Fitting a nanobody to glyceraldehyde dehydrogenase

How does a binder grip a surface where nonpolar side chains, which favor burial, lie among charges and exposed backbone that need polar partners? That is the problem at this site, made largely of loops, on the glyceraldehyde dehydrogenase medium chain (cutB) of Sulfolobus acidocaldarius. Every structure and outcome here is a computed prediction, not a measurement.

The target sequence is: MYPPEFSYVRAESLQEALKFLEGNDNTRPLAGGQSLIPMLKLRVLSPDYILDINRLNELNYVKTSLNGVSIGALTRYHDILSNDIVKSKVPLMHHATRTIGDMQVRNMGTIGGAISNADPASDMPVVLTALNATIILSSASGSRSVKALDFFKGPFTTDTNKGELVTQIEVPVLDGYKTVYKKVVRRAGDYALASVALAIKLKGNEIEDIKLAYGGVHDKPFRAMEVEKNVIGKKLNDDLVKDIASKVSSQINPPSDHRGSSWYRREVVKVLTMKAFKEVA

The starting nanobody is: QVQLVESGGGVVQPGRSLRLSCAASGFTFSDYYMGWYRQAPGKQRELVAWIYGNSGSTYYADSVKGRFTISRDNSKNTMYLQMNSLKPEDTAVYYCARGDWSLPDYFDYWGQGTQVTVSS

Co-folded model of the target and the binder:
């Protein structure tokens, strides 16, 4: 049995980290403590290098911006949860962060680490997909933007190219929307069976706009775009919500695993959808 | 009982092709994402490719992208790896694995492997 073999390197600046990534293949950035520890136990994902970026304080921020709220990739969940800008301007993200694990997970987890890991059961990818947030990828040669709808490619797979690092997330402020995030776990401390992020704008009782995304029930965060388009202009009522829940349940592709079957996850999605709409109605 | 049985390995010259198969039984195959891994002598196992569920979303390691194609036939409970333009660096034991992303190891069952040797 081979122990994991890797070299540990600590970057002191963003430029140093990006230069290292450009020059060294098979490097896994370390952001926070928890998102990489299970990866180091996976014998099939053994990096040659662990690049510790935790000292890049320039990536730890929450600021207002022209396009909404800018969040540095190393911002901890704990800091997001307690941040007044996030609480007031991006309540969907605030609510989702409140559902994340225990205090240790929130203290060590980062938004950039979570979305770079792209665990299908993770909460933040679902929120960012609902908001269609902009993800900034930096390399030694420059930076580029990717929308969340294009960023998550499948289980543990993102649109990140060789030598790139997620450095910033830009989230829109959705004035006049009601938002809710809900998830179901089999027991406290377990990964989610399913989750839903809902942002809805109502004119009276009519749906003016809606953003509806699901986690844990597809190979990547599922945005129910067909359902969203079909319900614009309709009156929000119990019959419409039942139809939405049924349609989404038929369109997802949930896995089976030791927590629950594909069939069970479809039933959970129906219940979550109805509960989410009840809260915003 | 879950069983994963690889076949199709062999000895080939560089530039040639092989097709690996993984026959699965004992579970609802279409509900699970599946992966191919390989282990060269003296190295740890590495991900080669993944394929998801019914929709067949696929992903490849950089070292094989453009040369290898993963596929599945859910009606036959079988996953495939088409390996084109083989190189000596592709020499390894190739393993079929059933995915479970809720586990720390990201898979719960593992085949016995099939040897692929690429040499002159």
């Amino acid at each position: 049995m081979y122990p994991p073999e890797f070299s540990y390197v600590r970057a002191e600046s963003l430029q140093e980290a990006l230069k290292f990534l450009e020059g060294n293949d098979n490097t896994r950035p370390l952001a926070g403590g928890q998102s990489l520890i299970p990866m180091l136990k996976l014998r099939v994902l053994s990096p040659d290098y662990i690049l510790d970026i935790n000292r890049l304080n320039e990536l730890n921020y929450v600021k207002t911006s022209l396009n909404g709220v800018s969040i540095g990739a190393l911002t901890r969940y704990h800091d997001i949860l307690s941040n007044d800008i996030v609480k007031s301007k991006v309540p969907l993200m605030h609510h989702a962060t409140r559902t994340i694990g225990d205090m240790q997970v929130r203290n060590m987890g980062t938004i950039g680490g979570a979305i770079s890991n792209a665990d299908p059961a993770s909460d933040m990818p679902v929120v960012l997909t609902a908001l269609n947030a902009t993800i900034i990828l930096s390399s030694a040669s420059g930076s580029r933007s990717v929308k969340a709808l294009d960023f998550f490619k499948g289980p543990f797979t993102t649109d990140t190219n060789k030598g790139e690092l997620v450095t910033q997330i830009e989230v829109p402020v959705l004035d006049g929307y009601k938002t809710v995030y809900k998830k179901v776990v089999r027991r406290a401390g377990d990964y989610a069976l399913a989750s839903v992020a809902l942002a809805i704008k109502l004119k009276g009782n009519e749906i003016e706009d809606i953003k509806l995304a699901y986690g844990g029930v597809h190979d990547k965060p599922f945005r129910a775009m067909e359902v969203e388009k079909n319900v614009i202009g309709k009156k929000l009522n119990d019959d419409l919500v039942k139809d939405i829940a049924s349609k989404v349940s038929s369109q997802i592709n949930p896995p089976s695993d030791h927590r629950g079957s594909s069939w069970y996850r479809r039933e959970v999605v129906k219940v979550l959808t109805m509960k989410a709409f009840k809260e915003v109605a | 009982q879950v069983q994963l049985v690889e076949s199709g390995g062999g000895v080939v010259q560089p530039g040639r092709s092989l097709r690996l198969s993984c026959a699965a039984s004992g579970f609802t195959f279409s509900d699970y994402y599946m992966g191919w891994y390989r282990q060269a002598p003296g190295k740890q196992r590495e991900l080669v490719a993944w394929i998801y569920g019914n929709s067949g979303s696929t992903y490849y390691a950089d070292s094989v992208k453009g040369r290898f194609t993963i596929s599945r036939d859910n009606s036959k409970n079988t996953m495939y790896l088409q390996m084109n333009s083989l190189k000596p660096e592709d020499t390894a034991v190739y393993y079929c694995a059933r995915g479970d992303w809720s586990l720390p190891d990201y898979f719960d069952y593992w085949g016995q492997g099939t040897q692929v040797t690429v040499s002159s």

Numbering is sequential along each chain, not an antibody scheme. Each step makes replacements in the binder and is compared with the working design, the best so far.

Step 1 is S55Y/D100H. Ser55, in CDR2, grazes target Asp219 and Asn253. Asp100, in CDR3, hydrogen-bonds to the backbone and side chain of target His258, despite lying against the like-charged target Asp257. Predicted binding is far weaker, and the binder cannot be placed reliably. Lost hydrogen bonds or the tyrosine's bulk could be responsible.

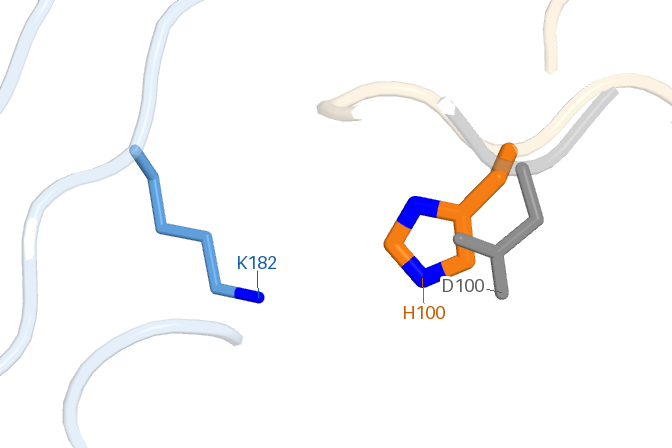
D100H near target Lys182, with the old binder overlaid on the new pose (old side chain gray, new orange, target blue). The close-ups each come from a single predicted structure, whose polar contacts are dashed; some don't hold up in repeat predictions, and the text doesn't count them.

Step 2 tries Y52K/G53S in CDR2. Tyr52 rests against target Pro155, His218 and Asp219 and hydrogen-bonds to the backbone of target Asn253, which Gly53 just brushes. The variant ranks far lower, with no dependable binding geometry. Flexible lysine probably cannot reproduce the ring's packing, though the serine may contribute.

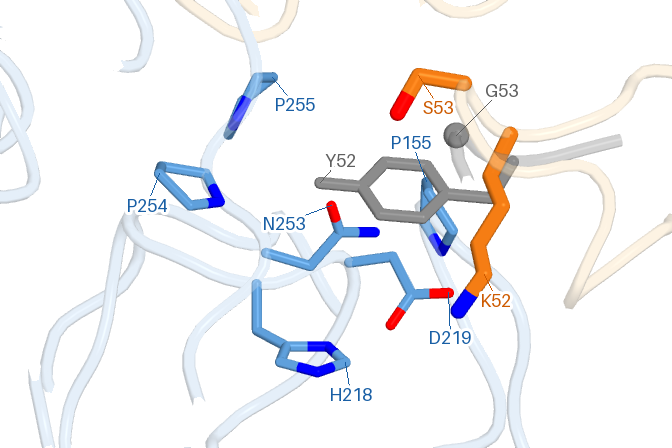
Y52K/G53S with target Pro155, His218, Asp219 and Asn253.

Step 3, G53P/N54D/S55G, alters three residues in faint contact with target Asn253; Ser55 also skims target Asp219. It is predicted to be strongly deleterious. The docking is too uncertain to interpret, but a reshaped loop or added negative charge near target Asp219 might be the cause.

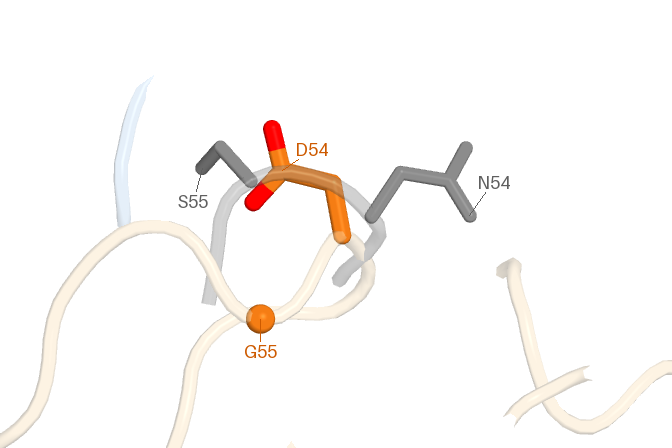
N54D/S55G, with the old binder overlaid on the new pose and no target residue close enough to draw.

Step 4 makes N54S/S55G, again changing the light contacts with target Asn253 and Asp219. Predicted binding is stronger, and this becomes the working design. Ser54 settles against target Asn253, Gly55 has no lasting contact, and binder Tyr59 gains target Val44. Smaller side chains may let this turn sit more comfortably.

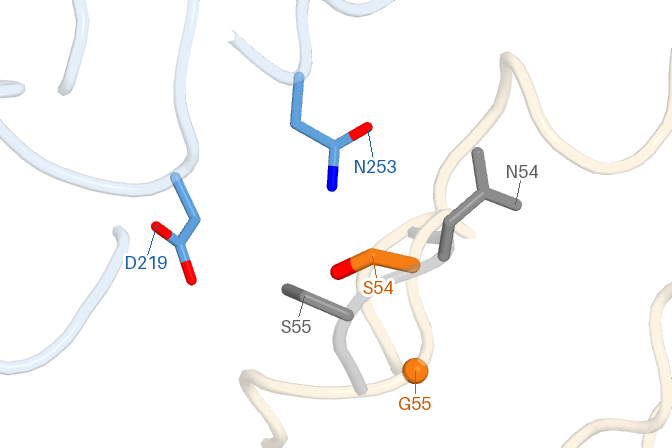
N54S/S55G beside target Asp219 and Asn253.

Step 5 is Y33A/G53P. Neither Tyr33, in CDR1, nor Gly53 consistently touches the target. The pair is predicted to be probably deleterious and is dropped. Pro53 meets target Pro255 and binder Tyr52 hydrogen-bonds to the backbone of target His218, but binder Trp101 loses target Pro120. Ala33 makes no contact; removing the ring might deprive neighboring loops of support.

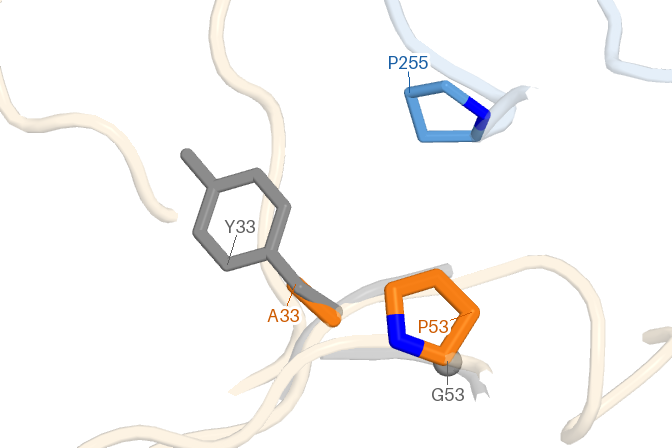
Y33A/G53P with target Pro255.

Step 6 tests Y33H/G53P at the same two noncontacting positions. It ranks lower. Pro53 again reaches target Pro255 and His33 finds no partner. The binder shifts, gaining framework contacts with target Tyr2 while its Asp31 loses target Ser262 and its Tyr59 loses target Val44. Either replacement could be disturbing the loops.

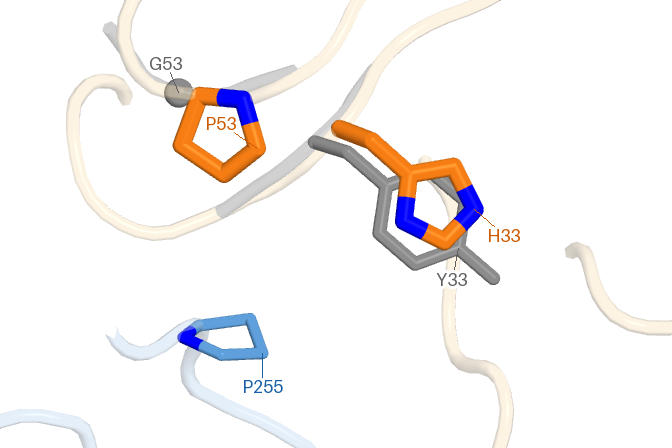
Y33H/G53P with target Pro255.

Step 7, Y32Q/Y52Q/S102G, spans all three CDRs. Tyr32 lies against target Ser256, Tyr52 among target Pro155, His218, Asp219 and Asn253, and Ser102 against target Arg259. Predicted binding is much weaker, and no trustworthy arrangement emerges. Losing two contacting rings is a plausible cause, although glycine could also loosen CDR3.

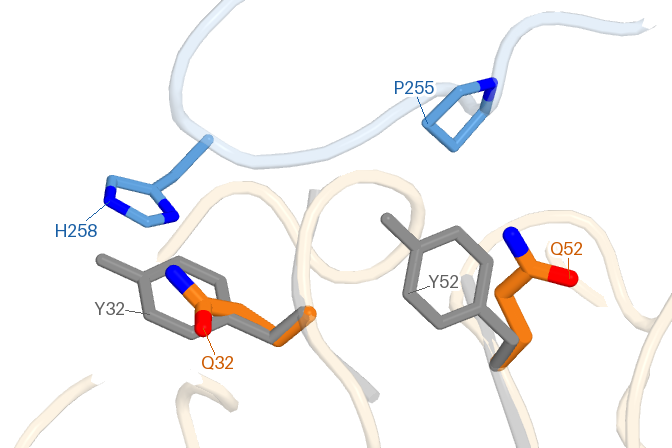
Y32Q/Y52Q near target Pro255 and His258, with the old binder overlaid on the new pose.

Step 8, G53P/G55S, replaces two glycines that lack stable target contacts. The result ranks slightly lower. Pro53 touches target Pro255 and forms a backbone hydrogen bond to target Asn253, Ser55 brushes target Asp219 and Asn253, and the framework gains hydrogen bonds to target Leu42 and Arg43. These added contacts do not explain the decline.

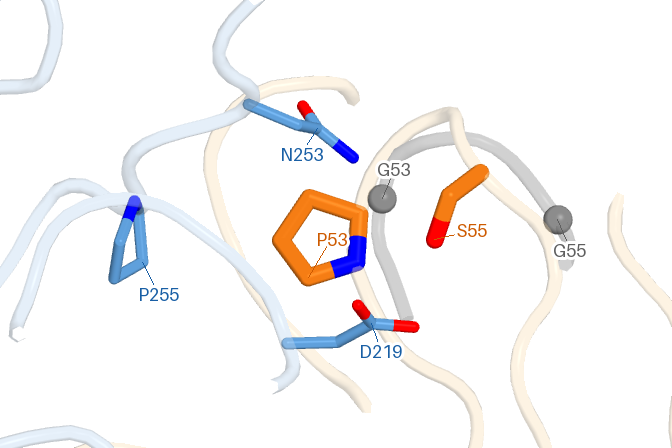
G53P/G55S with target Asp219, Asn253 and Pro255.

Step 9 combines W50Y/G53P/W101F/Y106W. Trp50 contacts target Pro155, Gly53 has no partner, Trp101 covers target Pro120, Pro155 and Phe156, and Tyr106 meets target Pro38 and Leu42. Predicted binding is slightly stronger, and all four are carried forward. In a shifted pose, Tyr50 adds a hydrogen bond to the backbone of target Pro155, Pro53 meets target Pro255, and Phe101 keeps target Pro155 and Phe156. Trp106 spreads across target Lys41, Val44, Leu45 and Phe156. Its larger ring may suit that mostly nonpolar patch, but no single replacement can be credited.

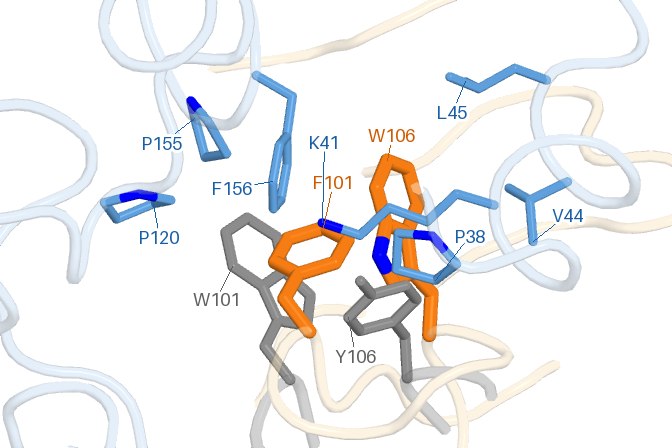
W101F/Y106W among target Lys41, Val44, Leu45, Pro120, Pro155 and Phe156.

Step 10 is Y50W/S54K/G55S. Tyr50 packs and hydrogen-bonds at target Pro155, while Ser54 and Gly55 now have no regular partners. The set is predicted to be neutral and is not kept. Trp50 retains only the packing, Ser55 hydrogen-bonds to target Asp219, and Lys54 lies against target Asn253, near the like-charged target Arg266. Binder Asp105 loses its salt bridge to target Arg43. Gains and losses may cancel.

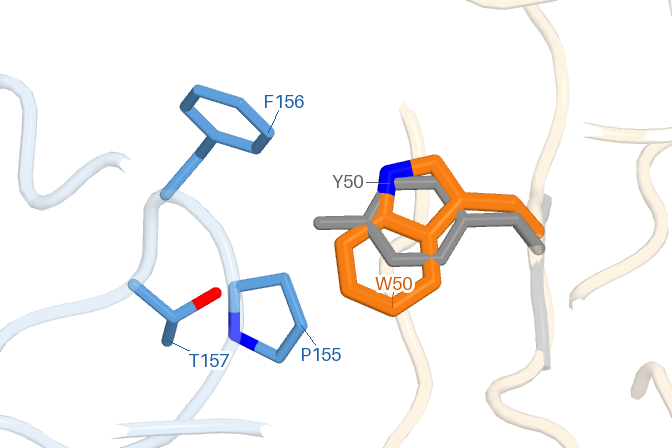
Y50W beside target Pro155, Phe156 and Thr157.

Step 11 tries Y50W/F107M. Tyr50 engages target Pro155 as before, and Phe107, in CDR3, has no steady target partner. The variant ranks slightly higher and becomes the working design. Trp50 rests on target Pro155 without the hydrogen bond, suggesting that bond is dispensable, and Met107 stays out of contact. The interface offers no clear reason for the gain.

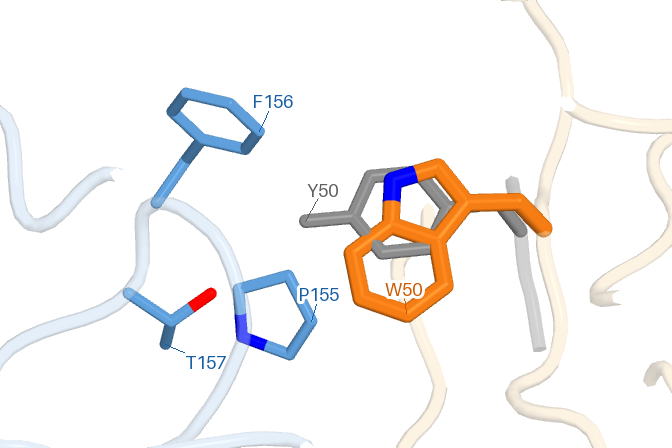
Y50W with target Pro155, Phe156 and Thr157.

Step 12 makes D31E/S54R/M107F. Asp31, in CDR1, hydrogen-bonds to target Ser256 and touches target Ser262, Ser54 grazes target Asn253, and Met107 makes no contact. Predicted binding is about the same, so the working design stays. Glu31 preserves the old contacts, while Arg54 hydrogen-bonds to target Asn253, Ser262 and the Pro254 backbone. Its closeness to positive target Arg266, and the lost salt bridge between binder Asp105 and target Arg43, may offset those bonds.

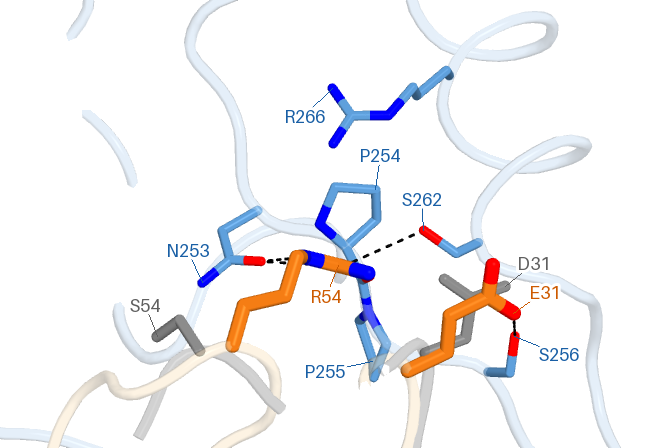
D31E/S54R with target Asn253, Pro254, Ser256, Ser262 and Arg266.

Step 13 is L103F/M107F, both in CDR3, where Leu103 leans on target His258 and Met107 has no partner. The pair is predicted to be deleterious. Phe103 still meets target His258, but binder Pro104 loses target Leu40, while the framework picks up target Tyr2 and Glu5. The added rings may unsettle the loop's fit.

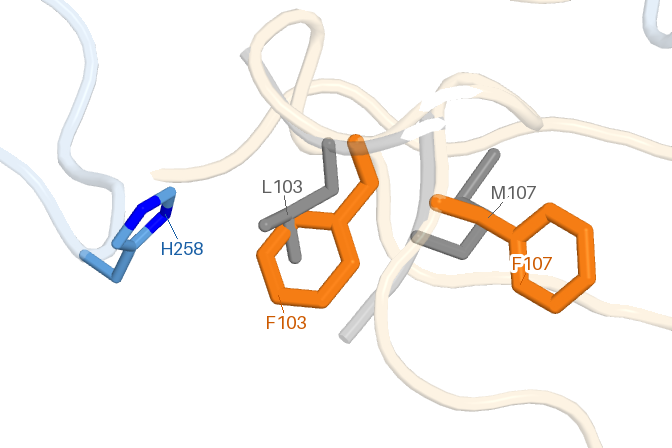
L103F/M107F with target His258.

Step 14, S102N/M107F, changes that methionine along with Ser102, which hydrogen-bonds to target His258 and touches target Arg259. Predicted binding is weaker. Asn102 hydrogen-bonds to target Asp257 and Arg259 and lies against target His258, while Phe107 makes no contact. The new bonds perhaps fail to repay the cost of stripping water from the amide.

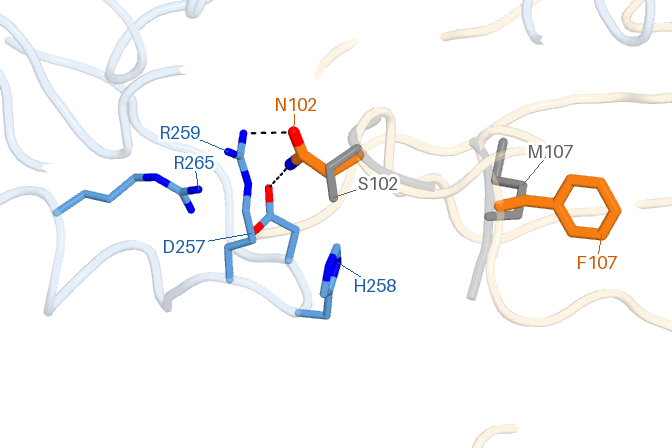
S102N/M107F with target Asp257, His258, Arg259 and Arg265.

Step 15 tests S102T/M107F, starting from the same serine contacts with target His258 and Arg259. It ranks about level and is not adopted. Thr102 sits against target Asp257 and Arg259 without the hydrogen bond to target His258. Since this variant differs from the previous one only at position 102, threonine appears to fit there better than asparagine, perhaps because it is shorter.

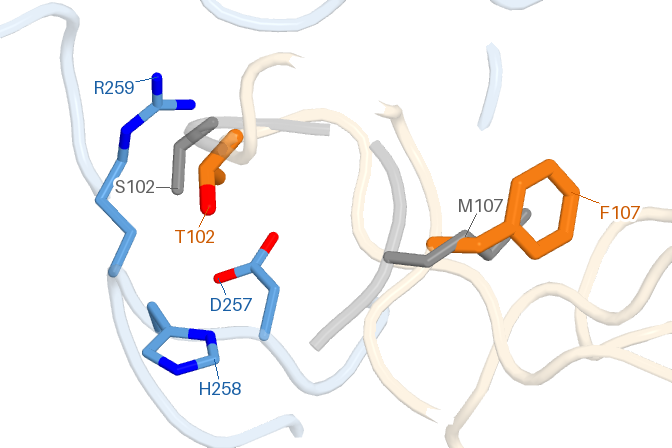
S102T/M107F with target Asp257, His258 and Arg259.

Step 16 is Y33F/S54R. Tyr33 has no persistent target contact, and Ser54 only skims target Asn253. The pair is predicted to be beneficial and is kept. Phe33 remains out of contact, and Arg54 also just skims target Asn253. Binder Pro53 gains a backbone hydrogen bond to that residue, while binder Ser57 loses packing against target Asp219. The replaced side chains' contacts do not explain the gain, which may come from a subtle adjustment of the loops.

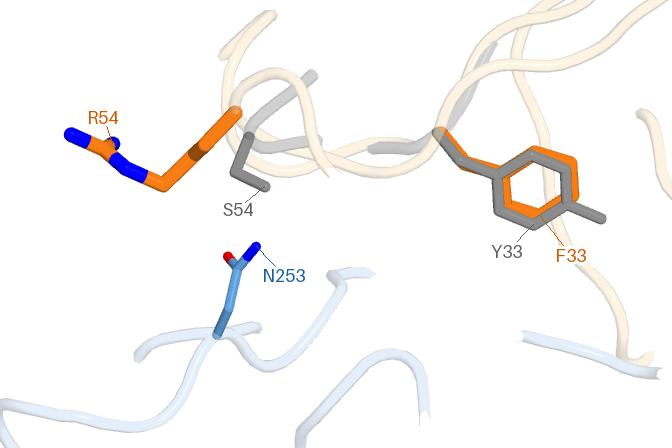
Y33F/S54R with target Asn253.

The design from step 16 is the best overall and ranks far higher than the start. It carries Y33F/G53P/N54R/S55G/W101F/Y106W/F107M, and its predicted interface is confident.

Its sequence is: QVQLVESGGGVVQPGRSLRLSCAASGFTFSDYFMGWYRQAPGKQRELVAWIYPRGGSTYYADSVKGRFTISRDNSKNTMYLQMNSLKPEDTAVYYCARGDFSLPDWMDYWGQGTQVTVSS

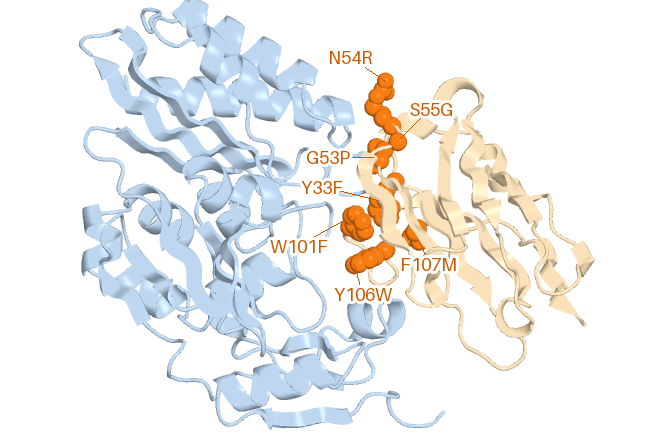
The final complex, with the target pale blue, the binder pale orange and side chains that differ from the start as orange spheres.

The predictions favor a binder that lays rings over the target's nonpolar patches and hydrogen-bonds to its exposed loops. Binder Trp50, Tyr52 and Phe101 gather around target Pro155, and binder Trp106 covers target Leu40, Lys41, Val44 and Phe156. Tyr52 also bonds to the backbone of target His218, Asp219 and Asn253. Short polar binder residues complete the grip: Asp31 at target Ser256, beside the ring of binder Tyr32, Ser57 at target Asp219, and Asp100 at target His258.

Around that core, the favored binders keep phenylalanine or tyrosine at 33, a small residue at 55, serine or threonine at 102 and leucine at 103. Pro53 and Arg54 appear in improved designs only in certain combinations. The predictions argue against replacing binder Tyr52 or Asp100, or putting aspartate at 54, although each was tested only alongside other replacements. Extra hydrogen bonds alone are a poor guide to stronger predicted binding here.